Q: What chemical problem does this site pose?

A: The target, the C-terminal domain of an AMP-binding enzyme from Endopterygota, presents acidic and basic side chains among hydrophobic ones. An antibody Fv must cover the greasy parts without burying charges unpaired. All structures and effects here are predicted, and none rests on binding measurements.

Q: These are the starting sequences.

Target: MAASTRAVSPTELENLILEIEGIIDAAVVGVPDDLAGEVPRAYVVTKPGQNLNEEDIQKFVSSKVTHYKKLAGGVKFINSIPRNPSGKILRNELKIQHS

Fv: VH: QVQLVQSGAEVKKPGSSVKVSCKASGGDIYFFRISWVRQAPGQGLEWMGWIVRISDSTNYAQKFQGRVIITADESSNTAYMELNSLKSEDTAVYYCAKVRVEYDRINPRYASIYLDIWGQGTMVTVSS VL: DIVLTQTPLSLPVSLGDQASISCRSSQSVLLSDGNSFLHWYLQKPGQSPKLLIYKVSNRFSGVPDRFSGSGSGTDFTLKISRVEAEDLGVYFCSQSDHDLRITFGAGTKLELK

In silico complex, binder last:
């Protein structure tokens, strides 16, 4: 089966993830995939003491989107999302630091 | 998208209890916080408490501590507010609402909290 | 606890008027990113409250652009550039403290003269 190449806005997925109770910050980047070419990966920052895991986030996102918009690149939990002084996400630094 | 539909009006005697339901559709209540707010006739809004199931956490306003129990049942996608030992001053419209939380990235003890979706309200009248 | 003081408590208007409602917080409500956690709700007669403005100035979905919010720190204002009949009702400001407890102002009733 041919993989879907439909574009998914990183911001759309970030906003969905931020609806989950206990998520402080989120960033979505495209990562390489052999079949689809590029799939979304999420980097999340959780509130201290929060016991969220990747399964929780994947369950929520999959309930809200079509399956070609799912986080097929996985979910990584990090301590902070790199941003410039204006608050814009530095997506390339994410890919380098947490590949 | 998300909608909240509450149970119908109730008339209760002093000393009894009431349990108001709040059924969600368009979203799984496991993932978001549900708040309860009441409004006595001609009065303002009074926060009662909230529940969030994913973290198994509840919080009650001090005024209602010991009398209110807020629960959620994931299988029916329904939240409940139970208020015990009713008095005439508990006569009010009771609302459930979905909570949106935007935490401060630097100091997550602080957050922006707003109620983006409200139920239609449930009138509870307490009279002898 | 944070106390929110709304003024005026009653605001009589004619349709087409500009209206201005104040909310003053007993404590600063500024987050680290410069946003404030002050929100506005409208309760029309016989209806439940509905979110109008979040984080001072962001209109919720479906809210007309004649509504605007402003302010920072402790002093906040909601303005309606041209009042329409559907805008009548009670306006509440709101914020949260730490532990995510919610506080409402007493409300401002926007009503016809």

How are residues named?

A: Numbering is sequential along each chain. H: and L: mark the binder's heavy and light chains; unprefixed residues are the target's. The baseline is the best design so far.

Q: The first trial puts leucine in place of H:Tyr103, which hydrogen-bonds to Glu21 and rests against Gly22, Ile24 and Lys47, and serine in place of H:Asp104, which grazes Ile24. Is binding increased, decreased or unchanged?

A: Sharply decreased, by prediction, with no reliable pose. Leucine lacks the ring and hydroxyl, a plausible cause, though serine may contribute.

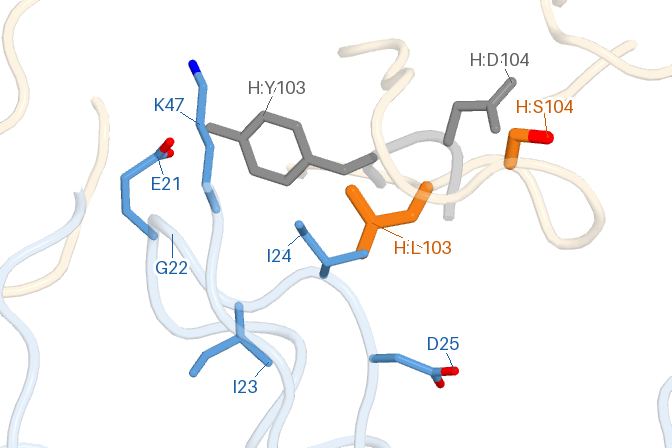
H:Leu103 and H:Ser104 overlaid on the baseline pose near Glu21, Ile24 and Lys47, with old side chains gray, new ones orange and target residues blue. In every panel, a dashed line is a polar contact in that particular model; the text goes by what most predictions agree on, which may be fewer bonds.

Q: Next come glutamine in place of H:Asp28, which brushes Lys59, and histidine in place of H:Ser55, which brushes Gln50. Where does this variant stand?

A: Level with the baseline in predicted binding. Glutamine skims Lys59 and Ser63. Histidine reaches Leu52 and hydrogen-bonds to Gln50 and the Glu21 backbone, but lost packing at H:Ile54 and H:Arg105 may offset that.

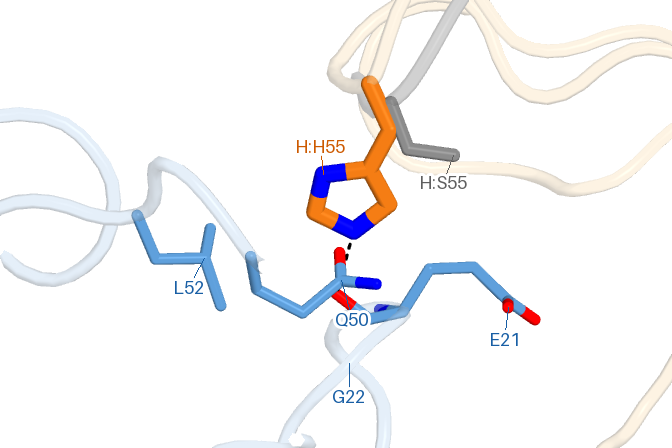
Histidine in place of H:Ser55, with Glu21, Gln50 and Leu52.

Q: H:Phe31 lies against Ile20, Asp56, Lys59 and Phe60, and bonds backbone to backbone with Glu21. Does tryptophan there, with asparagine in place of H:Arg100, which grazes Leu18 and Glu19, improve, impair or maintain binding?

A: It likely impairs it severely, and the predicted pose is uncertain. Tryptophan may be too bulky, though a positive charge near Glu19 also goes.

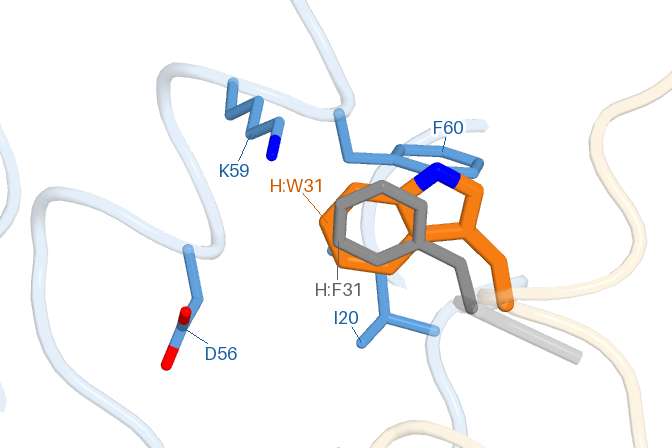
Tryptophan in place of H:Phe31, with Ile20, Asp56, Lys59 and Phe60.

Q: Take leucine in place of H:Ile54, which contacts Glu21, Leu52 and Asp56, and asparagine in place of L:Asp33, which has no steady contact. Gain or loss?

A: Seemingly a wash in the predictions. Asparagine stays free, and leucine keeps only Leu52, perhaps the contact that matters here.

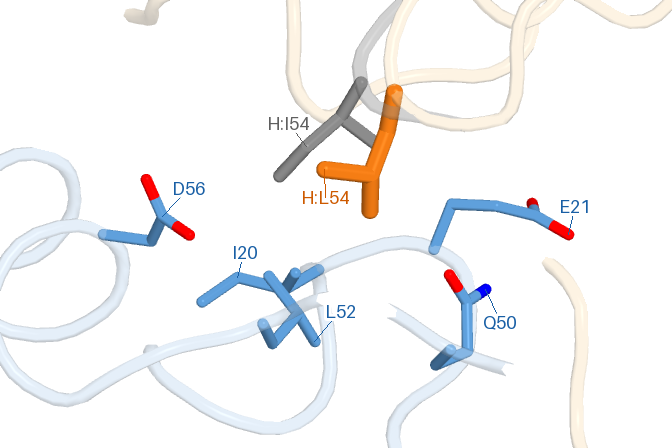
Leucine in place of H:Ile54, with Glu21, Leu52 and Asp56.

Q: H:Gly26 hydrogen-bonds through its backbone to Lys64, and H:Arg33 forms a salt bridge with Glu21. With tyrosine and valine in their respective places, which way would binding move?

A: Downward, the predictions suggest. Tyrosine makes no steady contact, and valine touches Glu21 without balancing its charge. Either lost bond could be responsible.

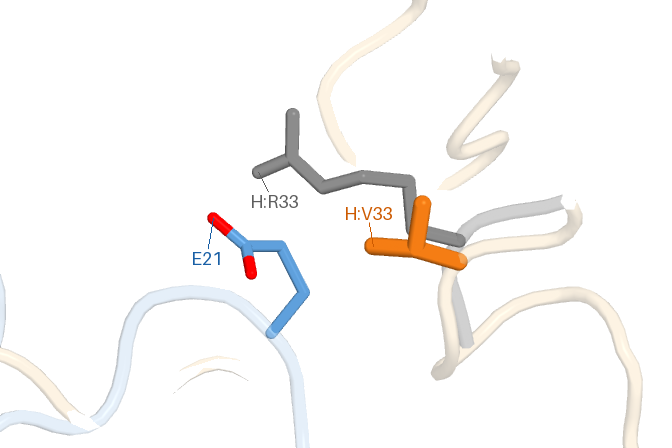
Valine in place of H:Arg33, with Glu21.

Q: With phenylalanine in place of H:Arg33 and leucine in place of H:Arg100, both arginines lying by target glutamates, does the binder hold on differently?

A: Yes, it is predicted to lose hold, and no dependable pose emerges. Hydrophobic groups probably leave Glu19 and Glu21 poorly compensated.

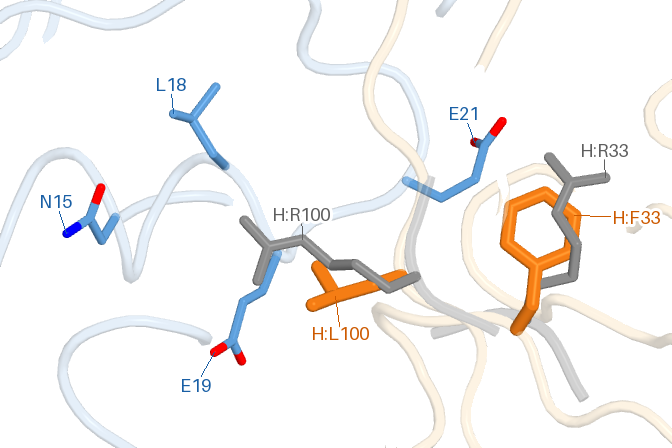
H:Phe33 and H:Leu100, with Leu18, Glu19 and Glu21.

Q: How would you classify tryptophan in place of H:Gly26, the partner of Lys64, with tyrosine in place of H:Arg33, the partner of Glu21?

A: Predicted binding is decreased, and the pose is doubtful. Tyrosine cannot form the salt bridge, and the loop may need glycine's flexibility.

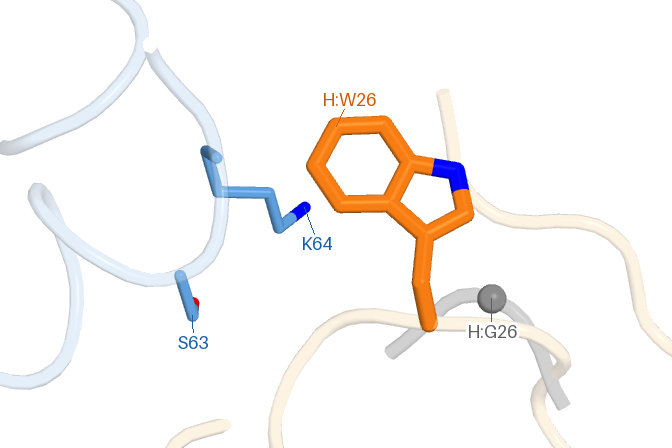
Tryptophan in place of H:Gly26, with Ser63 and Lys64.

Q: H:Arg105 pairs with Asp25 and lies against Ile24 and the like-charged Arg83. Where does tyrosine there stand, with asparagine in place of H:Phe31, the ring against Ile20 and Phe60?

A: Far behind the baseline, as modelled, without a trustworthy pose. Losing both hydrophobic packing and a salt bridge likely outweighs any relief from repulsion.

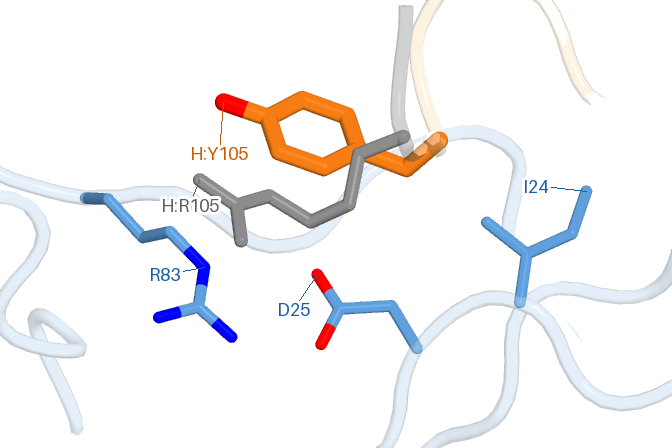
H:Tyr105 overlaid on the baseline pose, with Ile24, Asp25 and Arg83.

Q: What is your estimate for lysine in place of both H:Arg33, which pairs with Glu21, and H:Arg100, which skims Leu18 and Glu19?

A: It is expected to maintain binding. H:Lys33 keeps the salt bridge, while H:Lys100 and the existing H:Lys98 pair with Glu19. Charge seems to matter more than arginine's shape here, but the extra pairs earn no adoption.

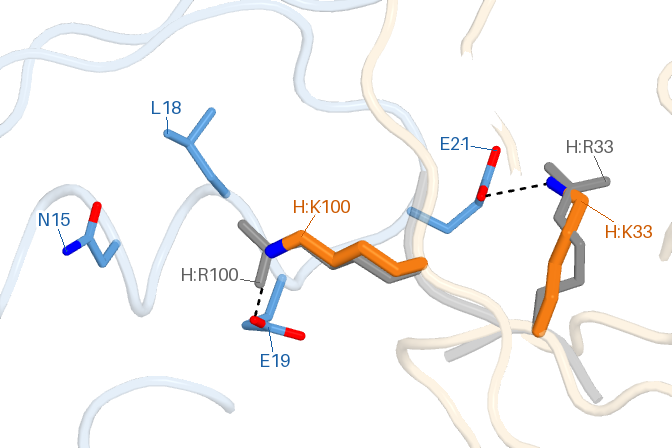
H:Lys33 and H:Lys100, with Glu19 and Glu21.

Q: Is asparagine in place of H:Arg33, with lysine in place of H:Arg105, a gain or a loss? The arginines pair with Glu21 and Asp25, respectively.

A: Seemingly a heavy loss, with the predicted pose unresolved. Asparagine's missing charge is a suspect, but lysine may also substitute poorly beside Asp25.

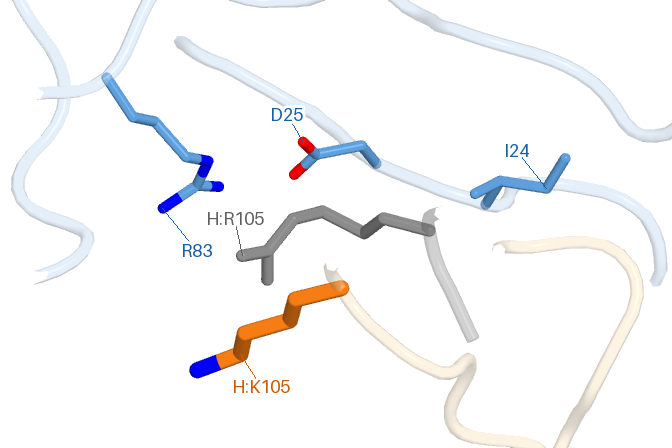
H:Lys105 overlaid on the baseline pose, with Ile24, Asp25 and Arg83.

Q: Suppose the baseline acquires histidine in place of H:Ile54, beside Glu21, Leu52 and Asp56, and aspartate in place of H:Pro108, which rests on Ile24. Which way does binding move?

A: Steeply downward in the predictions, with no clear pose. Both mutations put polar groups at hydrophobic contacts, and losing proline may loosen the loop.

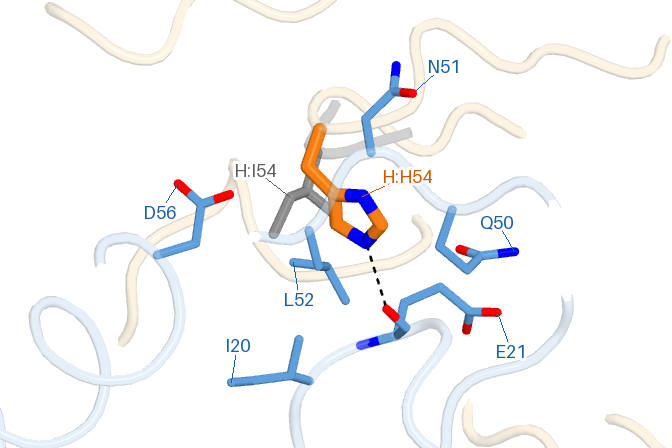
Histidine in place of H:Ile54, with Glu21, Leu52 and Asp56.

Q: Does the hold change with asparagine in place of H:Arg33, the Glu21 partner, and phenylalanine in place of H:Asp104, at the edge of Ile24?

A: Yes, the predicted hold is far weaker and the pose unreliable. Every variant without a positive charge at H:33 fares worse, which implicates that charge, although each carries a second mutation.

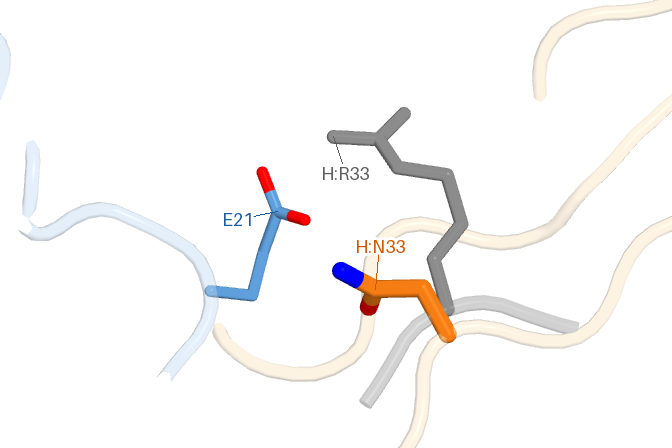
H:Asn33 overlaid on the baseline pose, with Glu21.

Q: Classify threonine in place of both H:Val101, which grazes Leu18 and Glu21, and H:Ser112, which has no steady contact.

A: Predicted binding is increased, and this becomes the baseline. H:Thr101 keeps valine's shape but hydrogen-bonds to Glu21, a plausible source of the gain, though the pair is not separated. H:Phe32 gains packing with Phe60 and H:Tyr103 with Ile23, while H:Ile54 and H:Arg105 shed some.

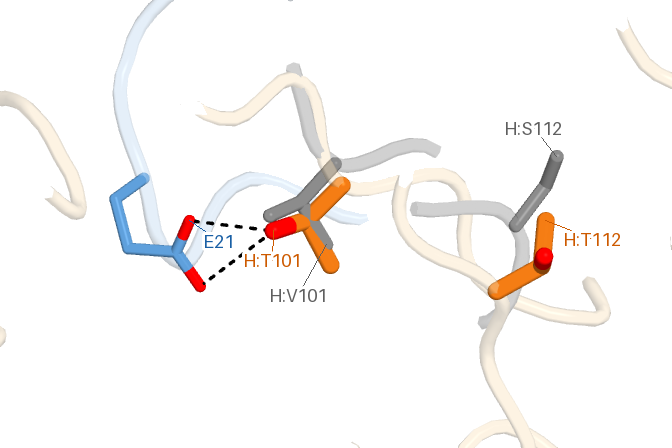
H:Thr101 and H:Thr112, with Glu21.

Q: Where does tyrosine in place of H:Phe32, now against Phe60, stand when joined by isoleucine in place of H:Leu115, which has no steady contact?

A: Far ahead in predicted binding, so both are carried forward. Tyrosine still meets Phe60, isoleucine stays off the target, and a salt bridge from H:Asp28 to Lys59 disappears. These contacts do not explain so large a gain.

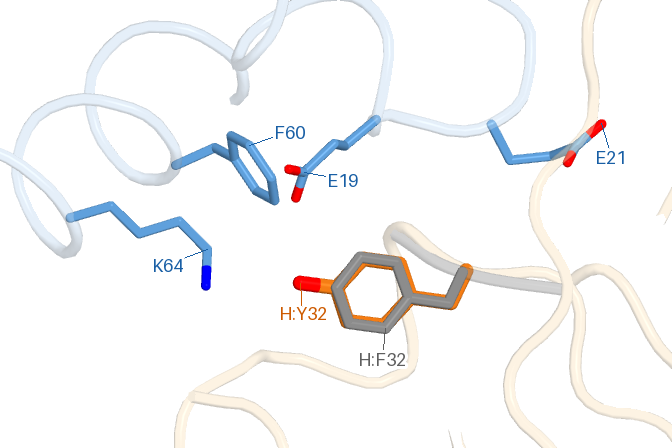
Tyrosine in place of H:Phe32, with Glu21, Phe60 and Lys64.

Q: Neither H:Ile113 nor L:Leu100 steadily touches the target. What is your estimate for methionine and glutamate in their respective places?

A: The pair is expected to improve binding and joins the baseline. L:Glu100 forms a salt bridge with Lys47, while H:Tyr103 leaves Ile23. The charge pair may explain the gain, though methionine, still without contact, could help indirectly.

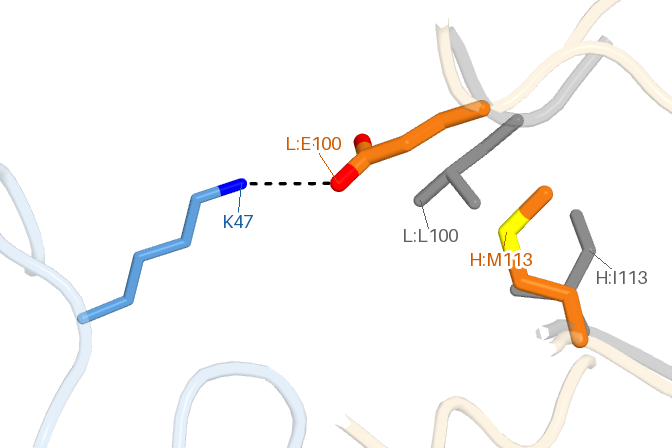
L:Glu100 and H:Met113, with Lys47.

Q: Is histidine in place of H:Glu102, with serine in place of L:Asp99, a gain or a loss? Neither old residue makes steady contact.

A: Seemingly neither, by prediction, probably because both new residues also stay off the target. A baseline hydrogen bond from H:Tyr32 to Lys64 drops out without evident cost.

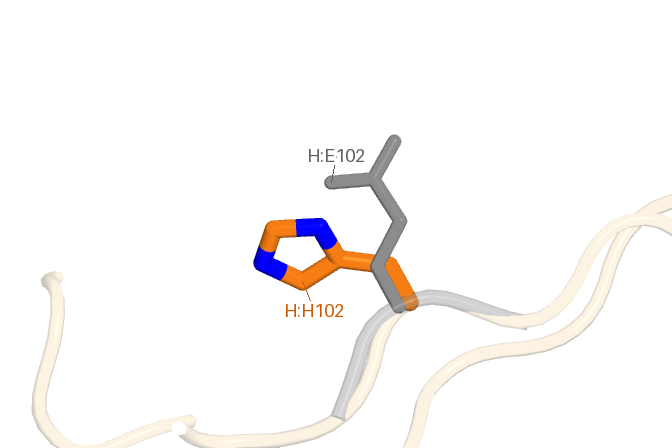
Histidine in place of H:Glu102, with no target residue close enough to draw.

Q: With valine in place of L:Leu30 and threonine in place of L:Val56, both positions lacking steady contact, which way would binding move?

A: Probably nowhere; the prediction stays flat and the baseline stands. Neither engages the target, and the bond from H:Tyr32 to Lys64 again proves dispensable in the model.

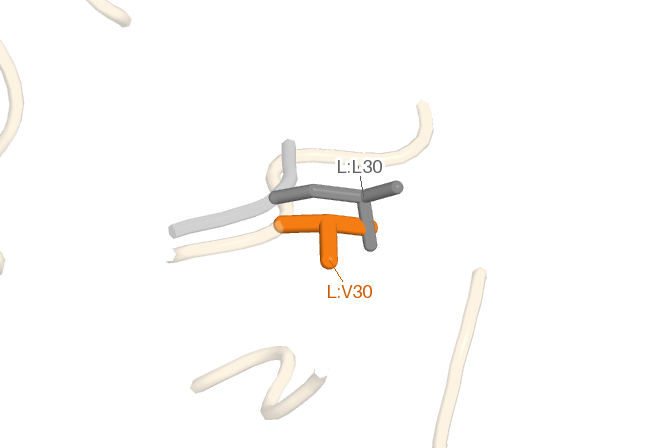
Valine in place of L:Leu30, with no target residue close enough to draw.

Q: Which design is best overall?

A: The one carrying H:Tyr32, H:Thr101, H:Thr112, H:Met113, H:Ile115 and L:Glu100. Its predicted binding far exceeds the starting design's, and its interface is modelled with confidence.

Final Fv: VH: QVQLVQSGAEVKKPGSSVKVSCKASGGDIYFYRISWVRQAPGQGLEWMGWIVRISDSTNYAQKFQGRVIITADESSNTAYMELNSLKSEDTAVYYCAKVRTEYDRINPRYATMYIDIWGQGTMVTVSS VL: DIVLTQTPLSLPVSLGDQASISCRSSQSVLLSDGNSFLHWYLQKPGQSPKLLIYKVSNRFSGVPDRFSGSGSGTDFTLKISRVEAEDLGVYFCSQSDHDERITFGAGTKLELK

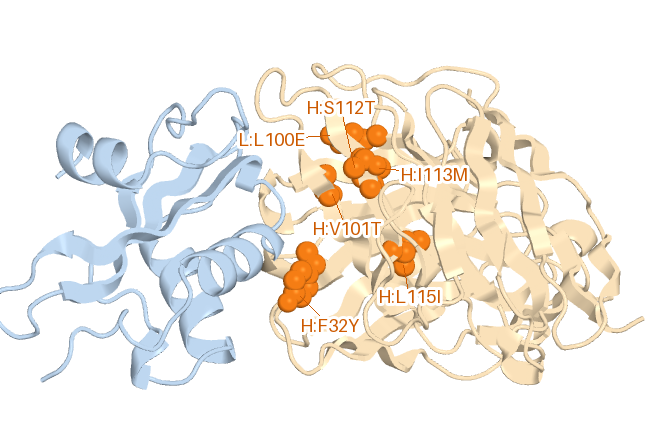
The final complex, with the target pale blue, the binder pale orange and mutated side chains as orange spheres.

Q: What does this target want from a binder?

A: The predictions favor surrounding Glu21 with a positive charge at H:33 and hydroxyls at H:101 and H:103. They favor phenylalanine at H:31 and tyrosine at H:32 against Phe60, an aliphatic side chain at H:54 against Leu52, and proline at H:108 against Ile24. At the edges, they favor arginine at H:105 for Asp25, glutamate at L:100 for Lys47, and a positive charge at H:100 near Glu19.

They argue against neutralizing H:33, putting polar groups at the hydrophobic contacts, or adding bulk at H:26 or H:31. Because the mutations come in pairs, each single-position preference remains an inference.